The target was the Impact N-terminal domain-containing protein from Fusarium.

Target sequence: MSAKRAVQSVLSKPSQPPSWTASKRITEFVAHVAPVTSPSQASSYVESLLESDKRIRNATHNITAWRVRAEGIEHQQFNDDGESGAGSRLLQLMQSMELWDSMVVVTRWYGGAPLGSKRFRLITAVASDAFARAGMVGDKKEEKAKGKKKK

Starting nanobody, numbered sequentially rather than by an antibody scheme: QVQLVESGGGLVQAGGSLRLSCAVSGRTPLKYDMGWFRQAPGKEREFVATISYNGDRTLYADSVKGRFTISRDTAKNMVFLQMNSLKIEDTALYYCAVALWFTAGGNVRPSDYDYWGQGTQVTVSS

The two are predicted to dock like this:
Amino acid sequence: MSAKRAVQSVLSKPSQPPSWTASKRITEFVAHVAPVTSPSQASSYVESLLESDKRIRNATHNITAWRVRAEGIEHQQFNDDGESGAGSRLLQLMQSMELWDSMVVVTRWYGGAPLGSKRFRLITAVASDAFARAGMVGDKKEEKAKGKKKK
Amino acid sequence: QVQLVESGGGLVQAGGSLRLSCAVSGRTPLKYDMGWFRQAPGKEREFVATISYNGDRTLYADSVKGRFTISRDTAKNMVFLQMNSLKIEDTALYYCAVALWFTAGGNVRPSDYDYWGQGTQVTVSS
């Protein structure tokens, strides 16, 4: 993945944007996904996304989750950005897909009418769509063949 | 760019109280959690307290529970540490910090924090 090799470059050159892949927009929700290989890169990438688009920057929520794995060390974290419970649900989605070295940002503009639990289905739907469009299939198929995780 | 400035440190007698303040300026990409850490000479930075972006979750180091209270004023972008019943061993340089990310065990490690203040000295005398 080019993001893994570019991580050190991005960290030493903070204005470098990632290669985001966006979901189909569903009403007031859209997701962006990108490869990422470190916690500091994840911070830099969300900042870059917001700088690139005023509408995203001014959104009500930019819910973020990421999972990175390097040298046997696993980091997985989220930020709800004010949408309680949403970041952990994105992390759970990524866990169920066995996605590593990737991040998702789900942007929501508050639409007025309360959605209740329906909002979590929409958040999951746009995130899943973005991962699919990016060709980010889980390592589930590949990792099960590797044997390292089966030990 | 985020800047944090601590204030309110000083010299205080054991048993006394101080209130630390931390002003946060600049733009953060996401809503963030805040923490207080401290470092005594010759020791590593240690966790003191953390508070969520809306104030609904707090966590304290065992050594300060019941004596210290963290709070925040989100409208003013400020976080506070009320320190009561101060002890000589509370003497340290106190830092506020911002965390953009949640960890499963809580944000108790310095590595969980992305932005740091310069620190304010608290000295407790007998």

All structures and binding outcomes described here came from computation, and none was measured.

The first variant, p.Leu30Glu in CDR1 with p.Leu100Tyr in CDR3, was expected to bind more weakly than the reference (the best design so far, here the starting nanobody). Neither molecule could be placed reliably on the target, so no contact explained the difference.

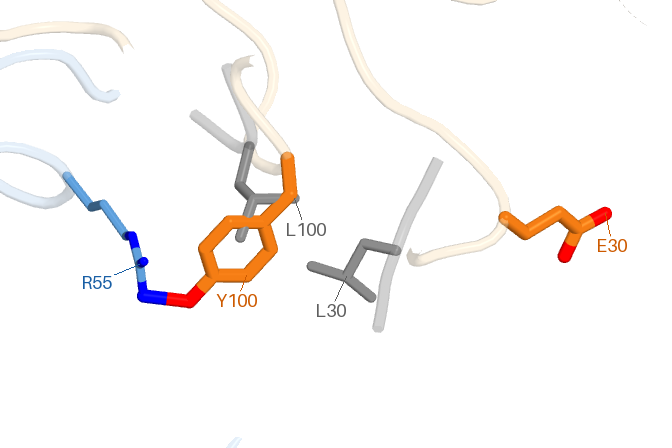
Close-up of p.Leu30Glu and p.Leu100Tyr near target Arg55, with the old binder laid onto the new pose, old side chains gray, new ones orange and target residues blue. Only one of the repeated predictions is pictured each time, with dashes for its possible hydrogen bonds; the description keeps to bonds found in a majority of the models.

The CDR1 variant p.Leu30Ile with p.Lys31Leu was set against the reference, and its predicted binding was inferior. It moved a side-chain branch and removed a positive charge, but its position on the target remained uncertain.

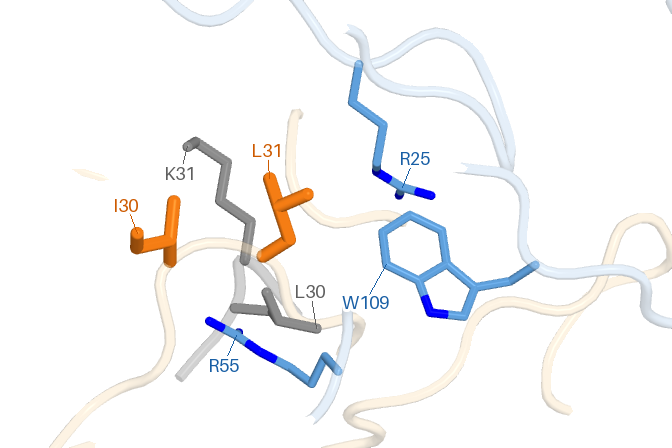
Close-up of p.Leu30Ile and p.Lys31Leu with target Arg25, Arg55 and Trp109, the old binder laid onto the new pose.

Following p.Trp101Asn and p.Tyr115Leu in CDR3, the complex showed impaired binding in the model. Both substitutions removed aromatic surface, although without a dependable pose the loss could not be traced to either.

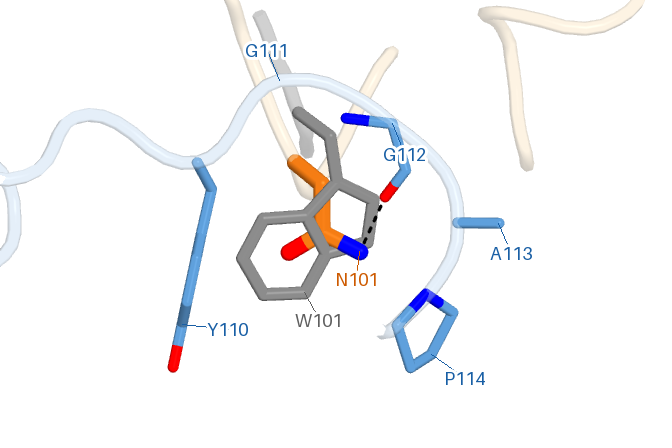
Close-up of p.Trp101Asn with target Tyr110 through Pro114, the old binder laid onto the new pose.

The variant pairing p.Arg27Glu in CDR1 with p.Leu100Arg was expected to bind less tightly than the reference. It reversed one charge and introduced another, and again gave no trustworthy contacts to interpret.

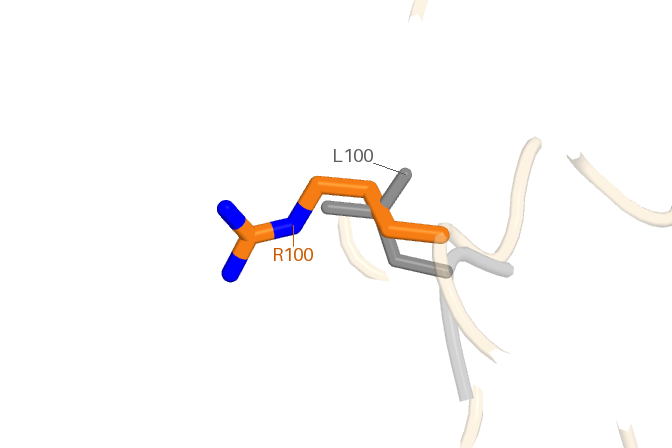
Close-up of p.Leu100Arg, the old binder laid onto the new pose, with no target residue near enough to draw.

When p.Pro29Ser in CDR1 and p.Asn54Ser in CDR2 were compared with the reference, predicted binding was superior, and both were carried forward. A well-defined pose emerged, with binder Ser29 resting against Glu47 in a target helix, while binder Ser54 made no consistent contact. Removing the proline may have freed CDR1 to fit the surface, but the two substitutions were not tested separately.

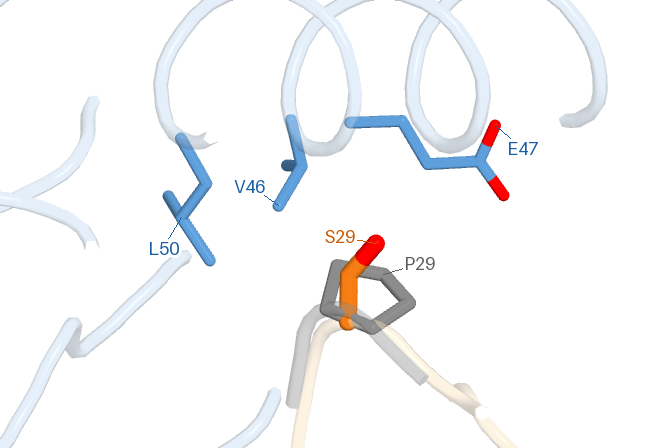
Close-up of p.Pro29Ser with target Val46, Glu47 and Leu50.

After p.Ser29Pro and p.Lys31Asp, modelled binding was severely impaired and the pose became uncertain again. In the reference, binder Ser29 had touched target Glu47, while binder Lys31 had formed a salt bridge with target Asp81 and backbone hydrogen bonds to target Asn79 and Asp81. An aspartate would plausibly be repelled by that acidic loop, though the restored proline could also have been responsible.

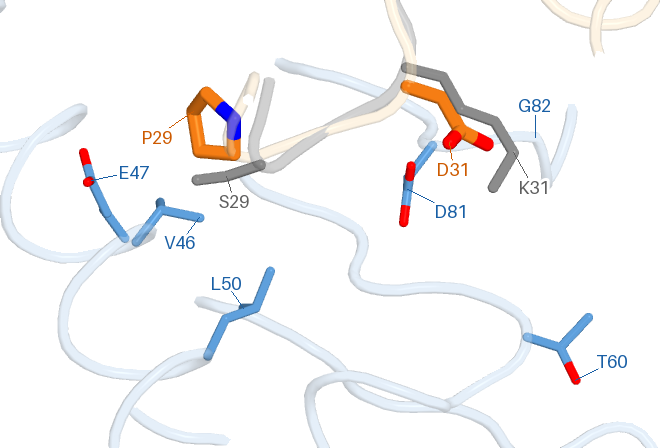
Close-up of p.Ser29Pro and p.Lys31Asp with target residues including Glu47, Asp81 and Gly82.

One would have expected the variant with p.Leu30Tyr and, in CDR3, p.Phe102Pro to bind far more weakly than the reference. No reliable pose remained. Binder Leu30 had lain against target Val46, Asn79 and Asp81. Binder Phe102 had contacted target Phe78 and Asn79, forming a backbone-to-backbone hydrogen bond with Phe78 in a strand. Proline lacks an amide hydrogen and could have disrupted this pairing, while tyrosine may have been too bulky for the leucine's site.

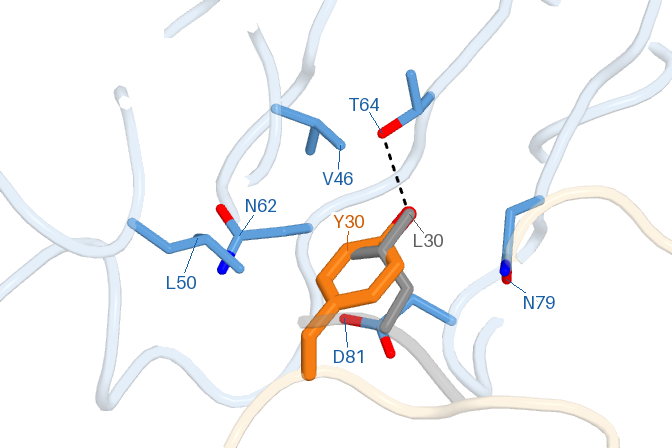
Close-up of p.Leu30Tyr with target residues including Val46, Asn79 and Asp81.

Set against the reference, p.Ser29His with p.Leu100Pro gave markedly inferior predicted binding. The binder lost its defined placement, in which Ser29 had met target Glu47 and the backbone of Leu100 had hydrogen-bonded to target Asn79. Proline may have distorted that stretch of CDR3, but an effect of the histidine could not be excluded.

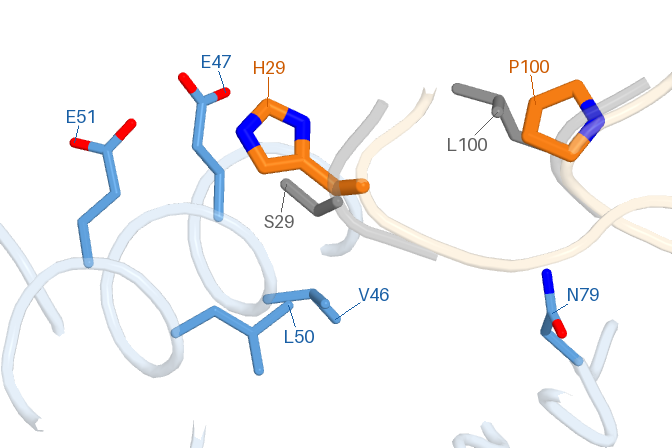
Close-up of p.Ser29His and p.Leu100Pro with target residues including Glu47, Leu50 and Asn79.

Following p.Leu30Arg and p.Leu100Met, the complex showed improved binding in the model, and this variant became the reference. Binder Arg30 kept the leucine's contacts with target Val46, Asn79 and Asp81 and added a hydrogen bond to target Thr64. Its long hydrocarbon stem and polar tip seemed suited to this mixed surface. Binder Met100 preserved the backbone bond to target Asn79. Nearby, binder Ser29 gained a hydrogen bond to target Glu47, and binder Lys31 reached target Gly82. Neither substitution could be credited alone.

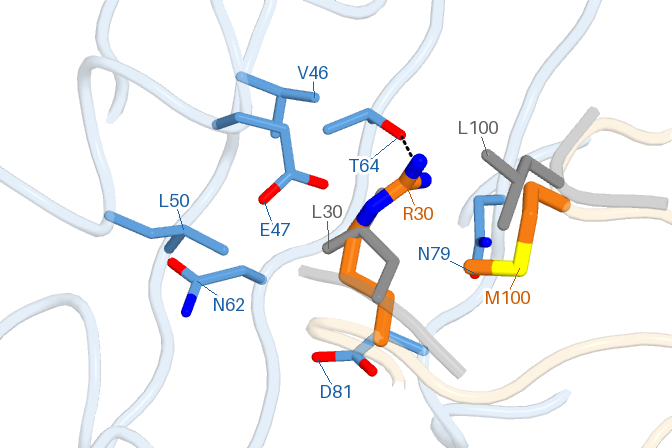
Close-up of p.Leu30Arg and p.Leu100Met with target residues including Val46, Thr64, Asn79 and Asp81.

The variant combining p.Arg30Ser with p.Asp56Tyr in CDR2 was expected to bind much more weakly than the reference. Its pose could not be resolved. Serine was probably too short to replace binder Arg30 against target Val46, Thr64, Asn79 and Asp81. Binder Asp56 had only grazed target Ser84, but a large ring there might also have interfered.

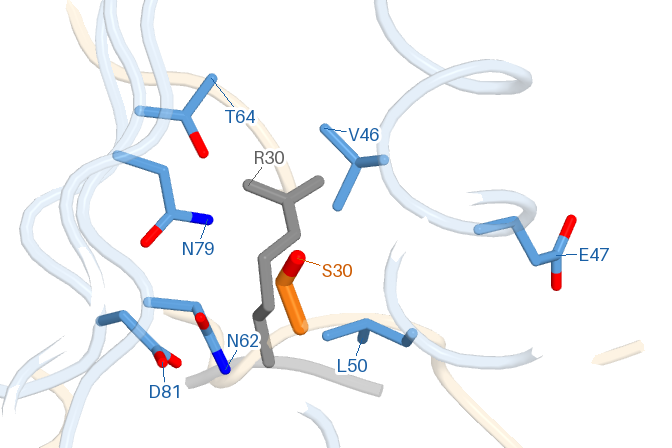
Close-up of p.Arg30Ser with target residues including Val46, Thr64, Asn79 and Asp81.

The CDR3 variant p.Phe102Gln with p.Ala104Glu was compared with the reference, and its predicted binding was far superior, so it became the new reference. Binder Gln102 kept the backbone pairing and close contact with target Phe78, and added a hydrogen bond to the backbone of target Asp80. Where binder Ala104 had merely brushed target Phe78, Glu104 lay against Leu91 and hydrogen-bonded to Gln95 in a target helix. These polar additions apparently outweighed the loss of the bond between binder Arg30 and target Thr64.

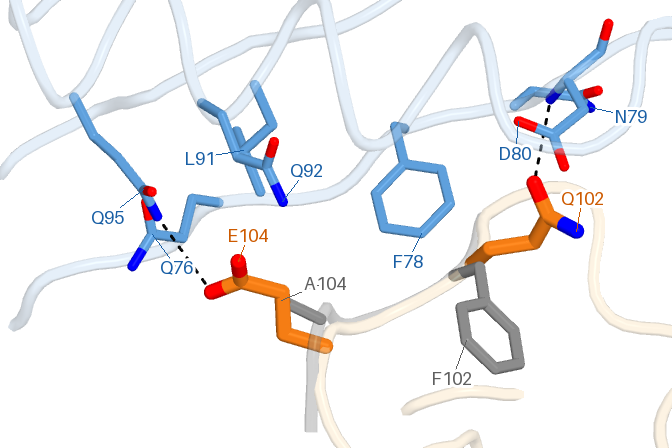
Close-up of p.Phe102Gln and p.Ala104Glu with target residues including Phe78, Asp80, Leu91 and Gln95.

With p.Arg30Trp and p.Lys31Tyr, modelled binding was greatly impaired. The pose shifted, and binder Trp30 contacted target Val46 and Asn79, whereas Arg30 had by then been resting on Val46 and Leu50. Binder Tyr31 retained the lysine's backbone bonds and packing but could not form its salt bridge with target Asp81. Binder Trp101 also lost touch with target Val46. Added bulk and lost positive charge were both plausible causes.

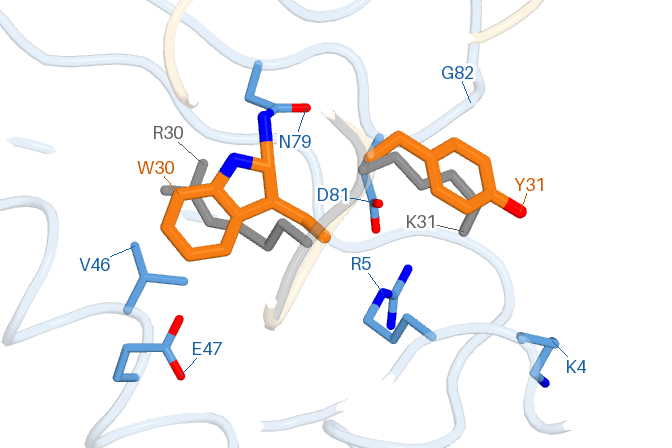
Close-up of p.Arg30Trp and p.Lys31Tyr with target residues including Val46, Asn79 and Asp81, the old binder laid onto the new pose.

One would have expected p.Ser29Arg with p.Arg30Lys to bind more weakly than the reference. Binder Arg29 replaced the serine's hydrogen bond to target Glu47 with a salt bridge and reached target Leu50 and Glu51, but it also approached the like charge of the target's Arg57. Binder Lys30 kept target Val46, exchanged Leu50 for Asn79 and hydrogen-bonded to Thr64, while binder Trp101 lost its contact with target Val46. Repulsion and altered packing may have outweighed the new bonds.

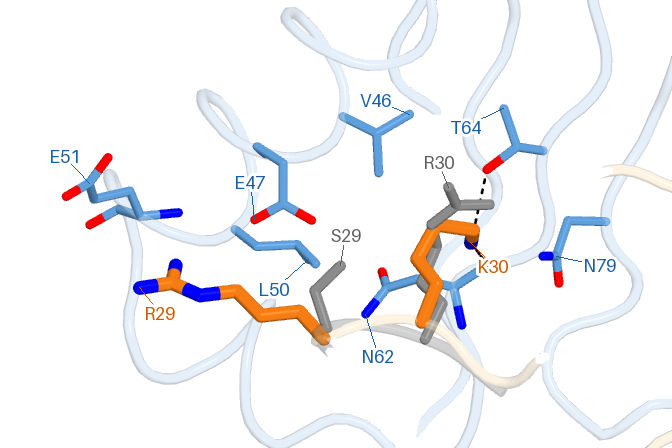
Close-up of p.Ser29Arg and p.Arg30Lys with target residues including Glu47, Leu50, Glu51 and Thr64.

Against the reference, predicted binding of p.Met100Phe with p.Gln102Phe was far inferior. The backbone bonds to target Asn79 and Phe78 survived, but binder Phe102 could not reproduce the glutamine's hydrogen bond to target Asp80. Binder Glu104, though unchanged, lost its bond to target Gln95. This supported the value of those polar contacts, without isolating them from the effect of binder Phe100.

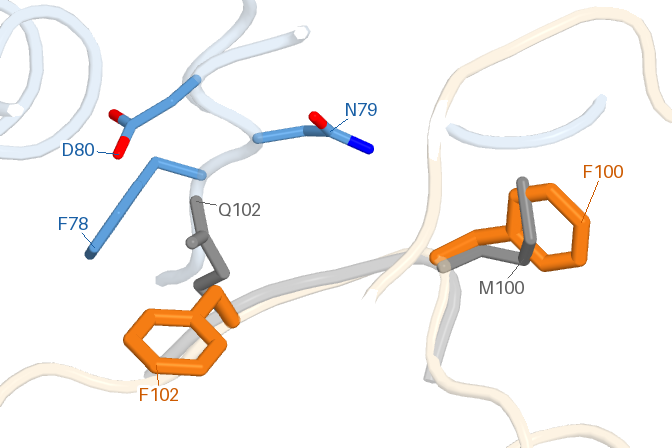
Close-up of p.Met100Phe and p.Gln102Phe with target Phe78, Asn79 and Asp80.

Following p.Ser29Asn and, in CDR3, p.Asp112Ile, the complex showed essentially unchanged binding in the model, and the reference was retained. Binder Asn29 hydrogen-bonded to target Glu47 as serine had and also touched target Leu50, while binder Arg30 gained a salt bridge with target Glu47. Binder Ile112, like the aspartate, only skimmed target Gln77. The extra contacts brought no evident net benefit.

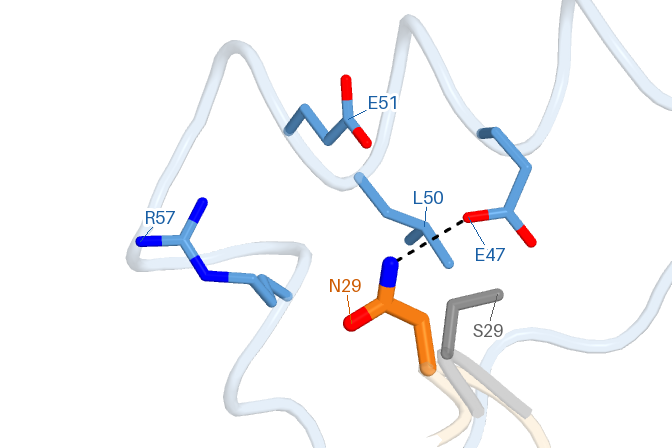
Close-up of p.Ser29Asn with target Glu47, Leu50, Glu51 and Arg57.

The p.Arg30Lys with p.Met100Val variant was expected to bind far less tightly than the reference. Binder Lys30 again traded target Leu50 for Asn79, and binder Trp101 again lost target Val46. Binder Val100 kept the backbone bond to target Asn79. Branching beside the backbone may have strained CDR3, but the contacts did not fully explain so large a decline.

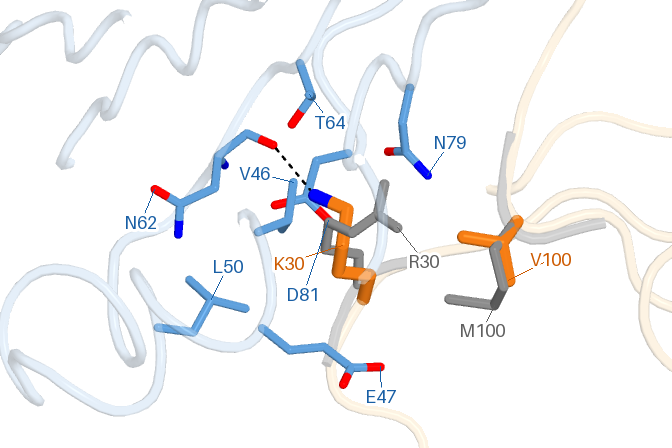
Close-up of p.Arg30Lys and p.Met100Val with target residues including Val46, Leu50 and Asn79.

The best design overall carried p.Pro29Ser, p.Leu30Arg, p.Asn54Ser, p.Leu100Met, p.Phe102Gln and p.Ala104Glu. It had a confidently modelled interface and was predicted to bind far better than the starting nanobody.

Final sequence: QVQLVESGGGLVQAGGSLRLSCAVSGRTSRKYDMGWFRQAPGKEREFVATISYSGDRTLYADSVKGRFTISRDTAKNMVFLQMNSLKIEDTALYYCAVAMWQTEGGNVRPSDYDYWGQGTQVTVSS

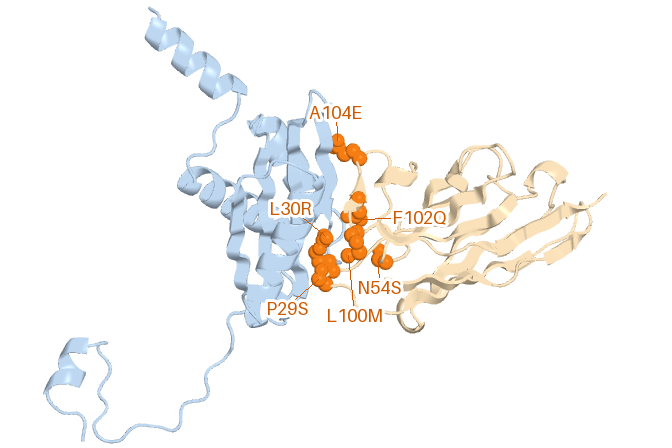
The whole final complex, with the target pale blue, the binder pale orange and side chains that differ from the start shown as orange spheres.

The predictions favored a binder that gripped the target's strand and acidic loop from Gln77 to Gly82, together with the neighboring helices. In CDR3, Trp101 provided a broad aromatic surface against target Ala42, Val46, Thr64, Trp66 and Gln77 through Asn79, and hydrogen-bonded to target Ser43. On either side, binder positions 100 and 102 needed backbones free to bond with target Asn79 and Phe78. Flexible methionine was favored at 100, with long polar side chains at 102 and 104: glutamine reaching target Asp80 and glutamate reaching target Gln95.

In CDR1, the models favored a small, neutral hydrogen-bonding residue, serine or asparagine, at 29 for target Glu47, arginine at 30 against target Val46 and Leu50, and lysine at 31 for target Asp81. CDR2 contributed a hydrogen bond from binder Asp56 to target Ser84 and a salt bridge from binder Arg57 to target Asp80.

The predictions argued against proline at binder positions 29, 100 or 102, aromatic rings at 30 or 100, removing the positive charge at 31, and replacing Arg30, even with lysine. Because every variant changed two residues, these preferences remained inferences from paired substitutions.